Student: How does a small protein grip a site where lysines and arginines lie among exposed backbone and a few nonpolar side chains? The target is a C_GCAxxG_C_C family protein from Planctomycetota, possibly just one domain of it, and the binder is an 81-residue minibinder.

The target sequence is: MKSKEAVSYYRGKENFNCAQAILKAYQEDFNITDQQILEYKKFGGGKAEGGVCGALFAAKKLIHNEDISNHVEQHFSKAAGAITCREVLSLKQLSCHKCVENIAESLDEYLKGKK

The starting binder is: GKYPPLSKKEADRVVKENPYELLEALYNFMEKKGNLSKAFYRRIISGKDRKLYNEAVAYIAYKLEYPENVVEEFFRRLRAQ

Predicted starting complex, target first:
Amino acid sequence: MKSKEAVSYYRGKENFNCAQAILKAYQEDFNITDQQILEYKKFGGGKAEGGVCGALFAAKKLIHNEDISNHVEQHFSKAAGAITCREVLSLKQLSCHKCVENIAESLDEYLKGKK
Amino acid sequence: GKYPPLSKKEADRVVKENPYELLEALYNFMEKKGNLSKAFYRRIISGKDRKLYNEAVAYIAYKLEYPENVVEEFFRRLRAQ
């Protein structure tokens, strides 16, 4: 279970954004390169496609099952009130650390079922 | 600061292009301080508490790797609504 590690990477020692924090925490599980983590800097702050939360964007890129991907999105939306960075920040239902935690918990569940 | 200041026009452009990254960093500063209230938000951006204002500007500029005047321009825009 890597959700606490993901939260610790978010603006931690290496100053990762939420997308990078997700990739870093699950780097070994998905064979993610350091270069890929660096490339995800550009998806923070609502710059991912559709303006979606960077943590959610990263998780959807890692999950190849469309039904599971949509469930993760719906679960995130229920907790945060929306899926875009702009709306999540405006609603303040979840802090950014809690958004990372929510997504990471969904990835832990996905990996547990994948075996 | 670590980065030389930008012109006012350039700083304004950076703010317009990165509003949610800047807002996220402000909320992270507030969370670090343990106070997410609207009153604390207003106290930070107003500049009336010089020590708090300077601390917030320095934190955000450091985390996002921007010149401090970008963050100051962001706060100015928040004050103007």

Tutor: It has to replace the water it displaces from polar groups while fitting against the nonpolar ones. The structures and binding effects here, however plausible, are computed rather than measured.

The binder's first helix runs past target Lys47, Arg86, Tyr10, Leu89 and His97, while its third helix and the following loop reach Arg11, Asn15 and Lys41. Each candidate is compared with the template, the best design so far.

Student: What happens with binder tyrosine 27 to glutamine and lysine 63 to arginine?

Tutor: The pair is predicted to weaken binding. Tyr27, in the first helix, lies against target Leu89 and Lys92; glutamine trades that for a hydrogen bond to the Cys96 backbone. Arg63, in the third helix, keeps lysine's bonds to target Arg11 and Asn15 and adds contact with both. Losing the ring may outweigh these additions, but neither substitution appears alone.

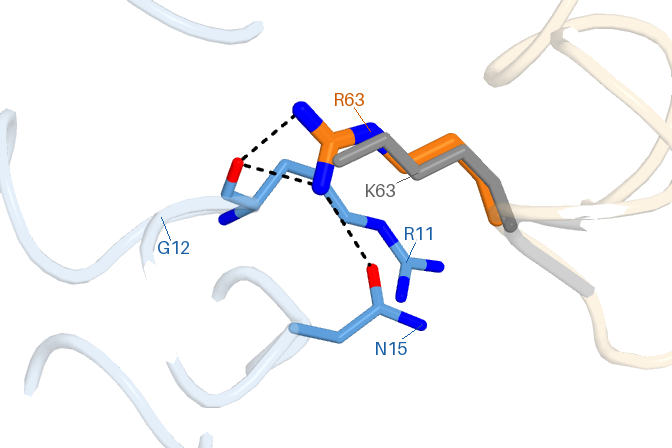
Lysine 63 to arginine near target Arg11, Gly12 and Asn15, with the old side chain gray, the new one orange and target residues blue. These views use one predicted model apiece and draw its polar contacts as dashes; a bond that most other predictions lack is treated as absent in the text.

Student: And proline 19 to methionine?

Tutor: Computed binding goes down. Neither residue at this first-helix position makes lasting target contact. Elsewhere, binder Glu17 loses its backbone bond to Lys47 while Glu31 gains a bond to Ser95. Perhaps proline's rigidity helps position the helix.

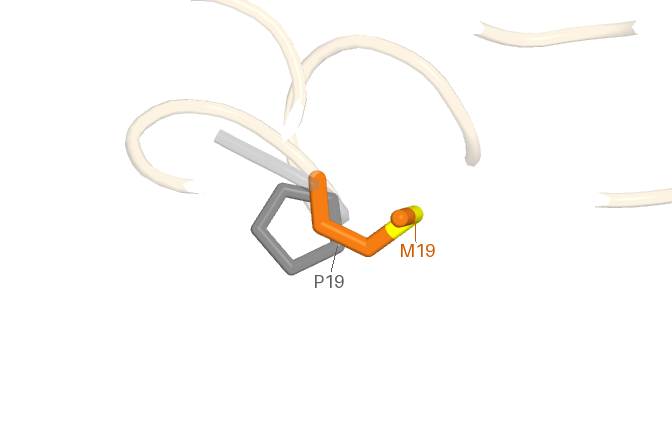
Proline 19 to methionine, with no target residue close enough to draw.

Student: What about glutamate 21 to aspartate with glutamate 24 to aspartate?

Tutor: That brings a large predicted loss, and no reliable binding arrangement emerges. In the template's first helix, Glu21 only grazes target Arg11 and Gly45, but Glu24 hydrogen-bonds to Tyr10 and rests against Leu89 and Cys96. Aspartate keeps the charge with less reach and suits helices less well; either could matter.

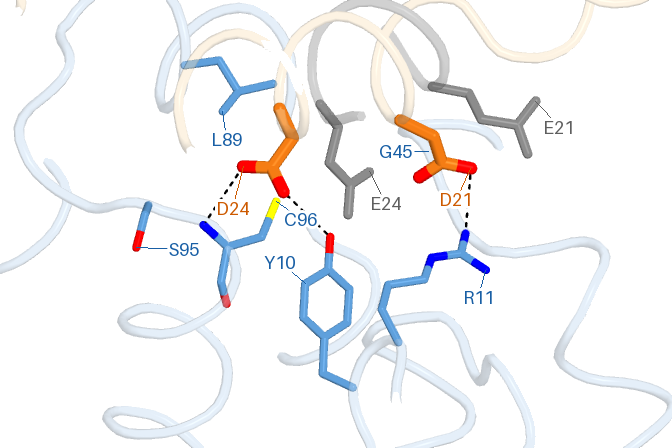
Glutamates 21 and 24 to aspartate, with target Tyr10, Arg11, Leu89 and Cys96.

Student: Suppose we take glutamate 21 to arginine and lysine 63 to arginine?

Tutor: The candidate comes out far behind in the prediction, its placement uncertain. Arg21 would put positive charge near target Arg11. Since Arg63 allowed a defined complex earlier, repulsion at 21 is a reasonable suspect, though unproven.

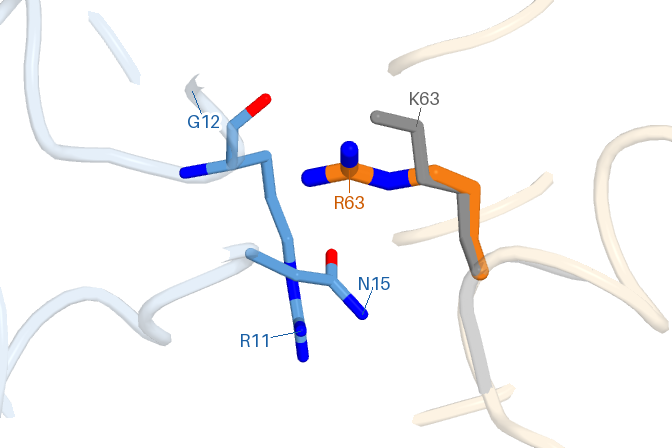
Lysine 63 to arginine, laid onto the earlier design's pose beside target Arg11, Gly12 and Asn15.

Student: How about asparagine 18 to glutamine, again with lysine 63 to arginine?

Tutor: Computed binding falls steeply, and the binder has no dependable position. Asn18, in the first helix, hydrogen-bonds to target Lys47. A longer amide might spoil that geometry, but Arg63 could share the responsibility.

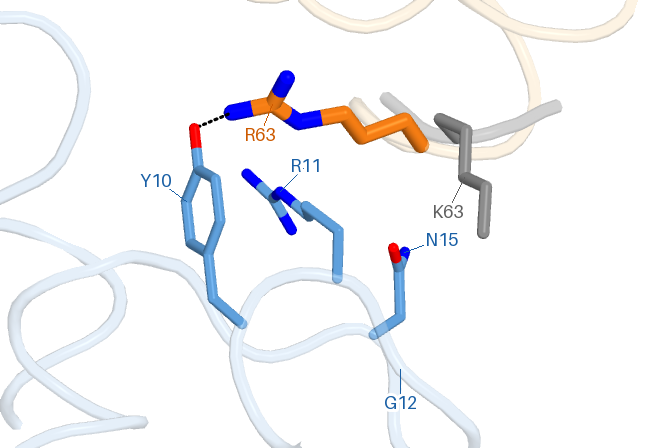
Lysine 63 to arginine, with target Tyr10, Arg11, Gly12 and Asn15.

Student: What of tyrosine 62 to aspartate and glutamate 68 to aspartate?

Tutor: They are predicted to strengthen binding, and this becomes the template. Neither original residue holds the target. Asp62, in the third helix, just brushes Asn15; Asp68, in the fourth, makes no steady contact; and binder Lys63 loses its bond to the Arg11 backbone. The contacts don't explain the gain, though extra negative charge may suit this basic site.

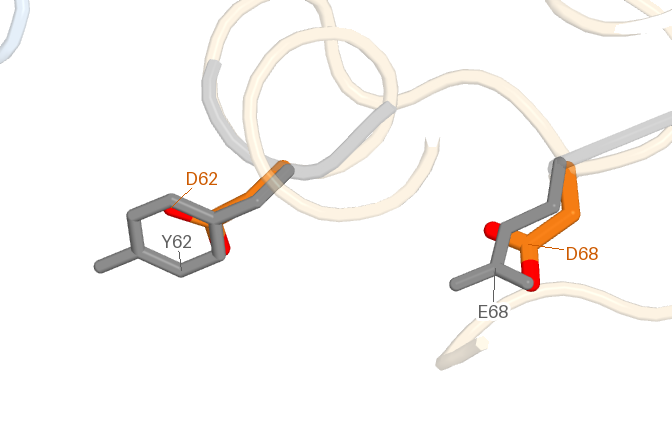
Tyrosine 62 and glutamate 68 to aspartate, with no target residue close enough to draw.

Student: And tyrosine 20 to threonine with leucine 36 to glutamate?

Tutor: Computed binding goes up, so both carry forward. Tyr20, in the first helix, leans on target Arg86, whereas the smaller threonine nestles against Gly45 and Cys85 as well. In a binder loop, Glu36 comes just within reach of Lys92, where leucine had no steady contact. Closer fit, complementary charge or both could be responsible.

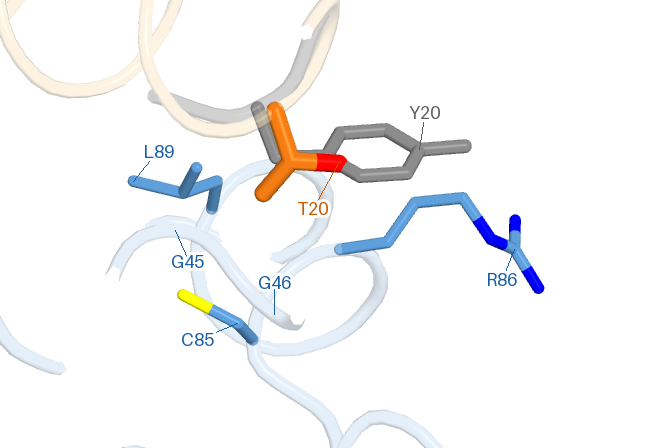
Tyrosine 20 to threonine among target Gly45, Cys85, Arg86 and Leu89.

Student: What does lysine 63 to threonine do?

Tutor: Predicted binding is essentially unchanged, and the template keeps lysine. Threonine touches target Arg11 and retains the bond to Asn15. That bond uses the binder's backbone, which may explain why the side chain can change.

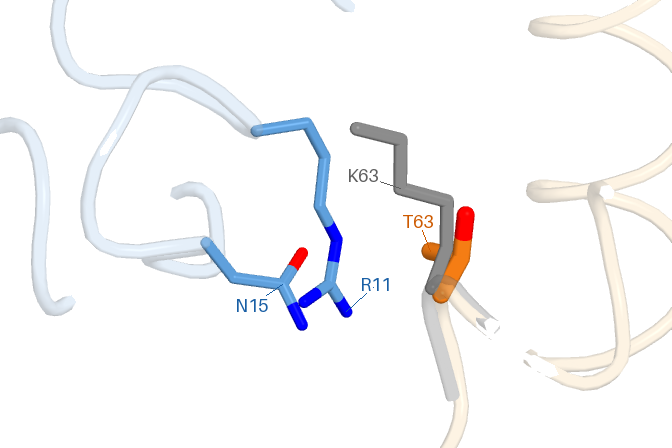
Lysine 63 to threonine beside target Arg11 and Asn15.

Student: What about glutamate 24 to arginine and glutamate 65 to valine?

Tutor: The pair is predicted to weaken binding greatly, leaving no trustworthy complex. It removes both the Glu24 carboxylate that bonds to target Tyr10 and the salt bridge from binder loop residue Glu65 to Lys41. Swapping two acids for a base and a hydrocarbon probably suits this positive surface poorly.

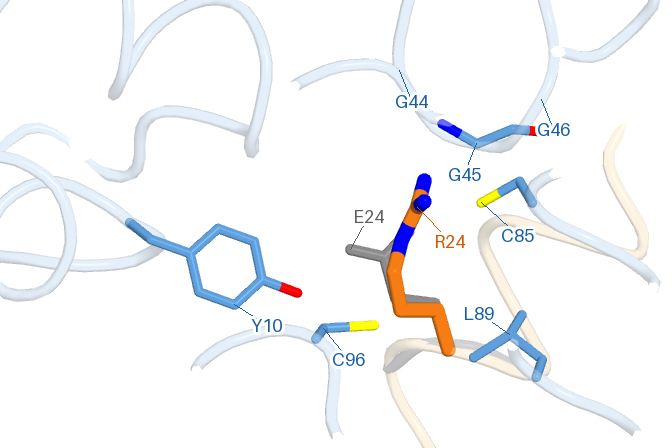
Glutamate 24 to arginine, laid onto the earlier design's pose near target Tyr10, Leu89 and Cys96.

Student: And asparagine 18 to glutamate with glutamate 24 to isoleucine?

Tutor: There is a large predicted loss, with the binder's position unresolved. Asn18 only grazes target Lys47 in this template. Isoleucine could offer nonpolar surface to Leu89 and Cys96, but its side chain cannot hydrogen-bond to Tyr10. That may be the cost, although Glu18 may also contribute.

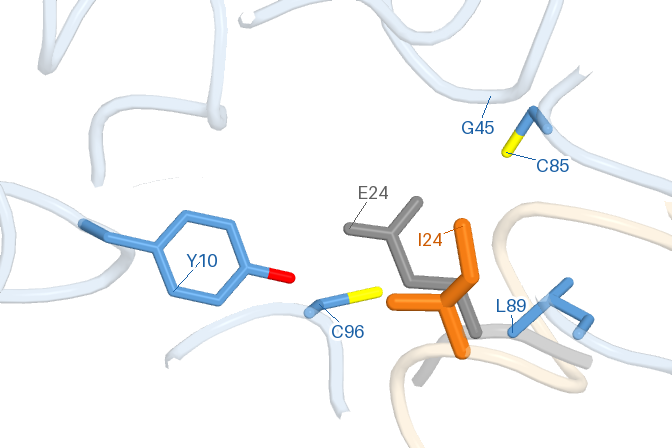
Glutamate 24 to isoleucine near target Tyr10, Leu89 and Cys96.

Student: How does glutamate 36 to arginine fare?

Tutor: It comes out behind in the prediction. Glutamate skims target Lys92, and arginine skims Lys92 and Ser95. With so little contact either way, the likely difference is positive charge facing a lysine.

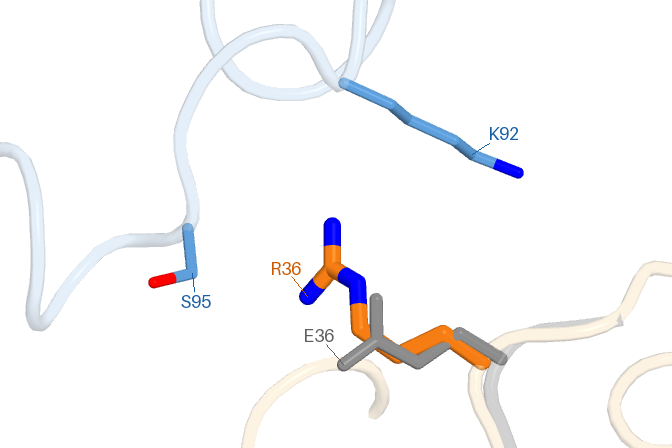
Glutamate 36 to arginine near target Lys92 and Ser95.

Student: And glutamate 65 to leucine?

Tutor: Computed binding drops. The salt bridge to target Lys41 gives way to a glancing contact, and a new bond from binder Glu31 to Ser95 doesn't make up for it. This single substitution suggests that the charge pair matters.

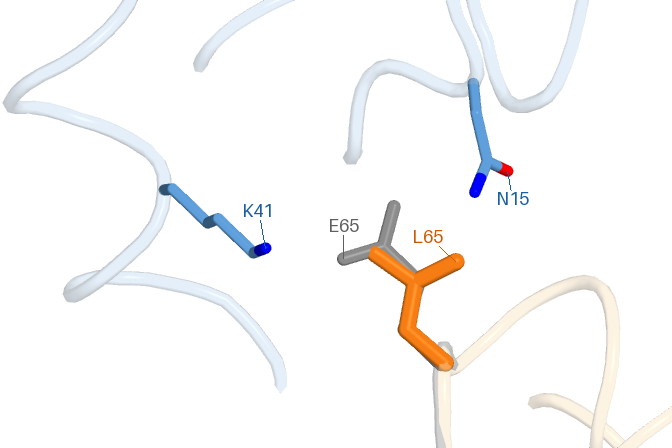
Glutamate 65 to leucine beside target Asn15 and Lys41.

Student: What about glutamate 24 to lysine with glutamate 65 to aspartate?

Tutor: That falls far behind in the prediction, with no convincing placement. Lysine reverses the charge beside target Tyr10, and aspartate may be too short to reach Lys41. Every candidate replacing Glu24 has fared this way, though always with another substitution present.

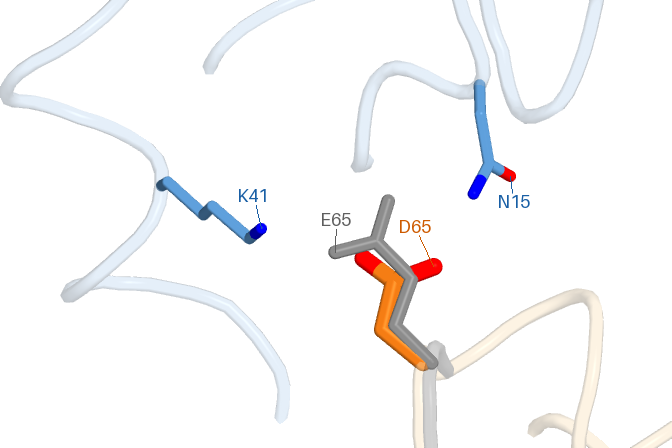
Glutamate 65 to aspartate, laid onto the earlier design's pose beside target Asn15 and Lys41.

Student: And glutamate 31 to arginine?

Tutor: It is predicted to weaken binding. Glu31, in the first helix, hydrogen-bonds to target His97, while arginine merely lies against Ser95. The histidine seems to prefer a partner that accepts hydrogen bonds.

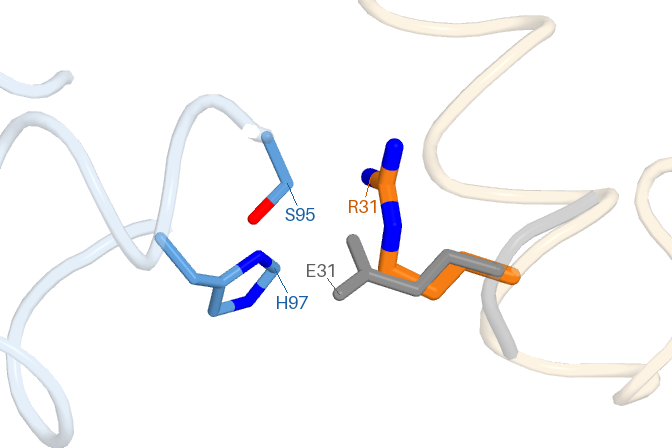
Glutamate 31 to arginine near target Ser95 and His97.

Student: What happens with glutamate 17 to asparagine?

Tutor: Computed binding holds about level, so the template stands. Both residues bond to target Lys47 through their own first-helix backbone, which apparently makes the charge dispensable.

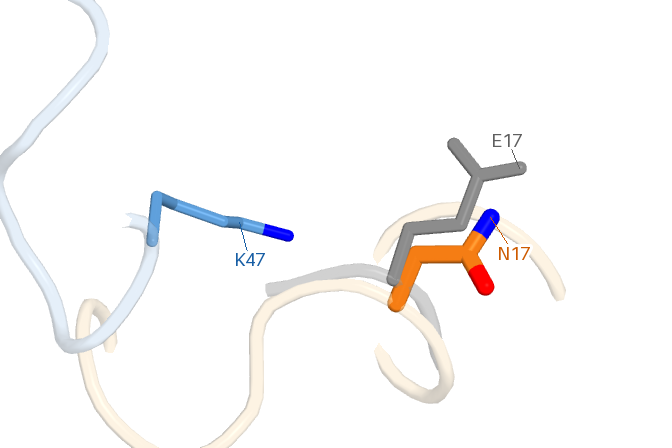
Glutamate 17 to asparagine beside target Lys47.

Student: And alanine 25 to leucine?

Tutor: That gives a predicted gain and becomes the template. Alanine has no steady contact, but leucine reaches from the first helix to lie against target Arg11. Binder Glu21 and Glu24 now form salt bridges with that arginine, and Glu31 bonds to Ser95. Leucine may steady the arginine's hydrocarbon stem, presenting its charged tip to the acids.

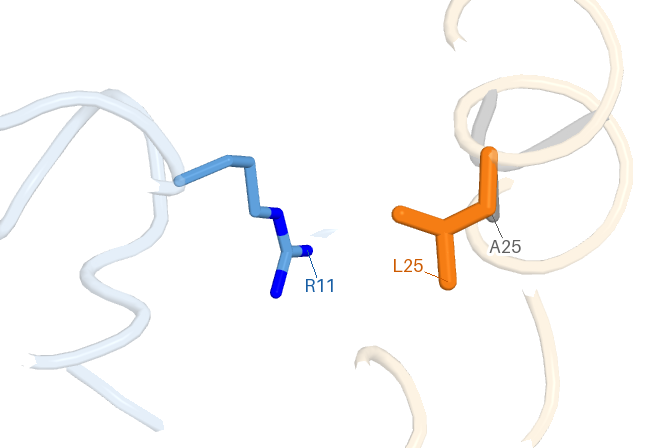
Alanine 25 to leucine beside target Arg11.

Student: What about glutamate 17 to aspartate?

Tutor: The prediction shows no real change, and glutamate stays. The backbone bond to target Lys47 survives the shorter side chain, as it did with asparagine.

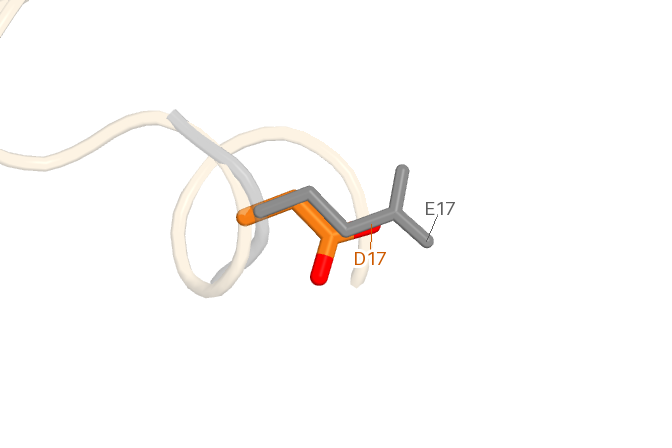
Glutamate 17 to aspartate, with no target residue close enough to draw.

Student: Which design is best overall?

Tutor: The one carrying tyrosine 20 to threonine, alanine 25 to leucine, leucine 36 to glutamate, tyrosine 62 to aspartate and glutamate 68 to aspartate. It is predicted to bind far better than the starting design, with a confidently modelled interface.

Its sequence is: GKYPPLSKKEADRVVKENPTELLELLYNFMEKKGNESKAFYRRIISGKDRKLYNEAVAYIADKLEYPDNVVEEFFRRLRAQ

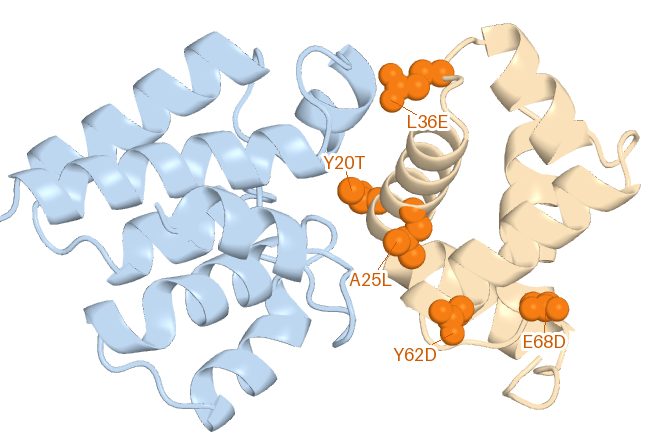
The final complex, with the target pale blue, the binder pale orange and side chains that differ from the start as orange spheres.

Student: So what does this target want from a binder?

Tutor: The predictions favor acids with enough reach, flanked by close nonpolar fit. Binder Glu24 appears central, meeting target Tyr10, Arg11, Leu89 and Cys96. Glu21 also pairs with Arg11, Glu31 bonds to Ser95 and His97, and Glu65 engages Lys41 and Asn15. Small amides at 18 and 28 bond to target Lys47 and Tyr10.

For fit, they favor binder Leu25 against Arg11, and the best design has compact Thr20 against Gly45 and Cys85, with Leu23 and the Tyr27 ring covering Leu89. Binder positions 17 and 63 bond through their backbone and tolerate some variation.

The predictions argue against arginine at binder positions 31 and 36, leucine at 65 and methionine in place of Pro19. On the less direct evidence of paired substitutions, they also discourage losing the Tyr27 ring, replacing Asn18, or shortening or reversing the acids at 21 and 24.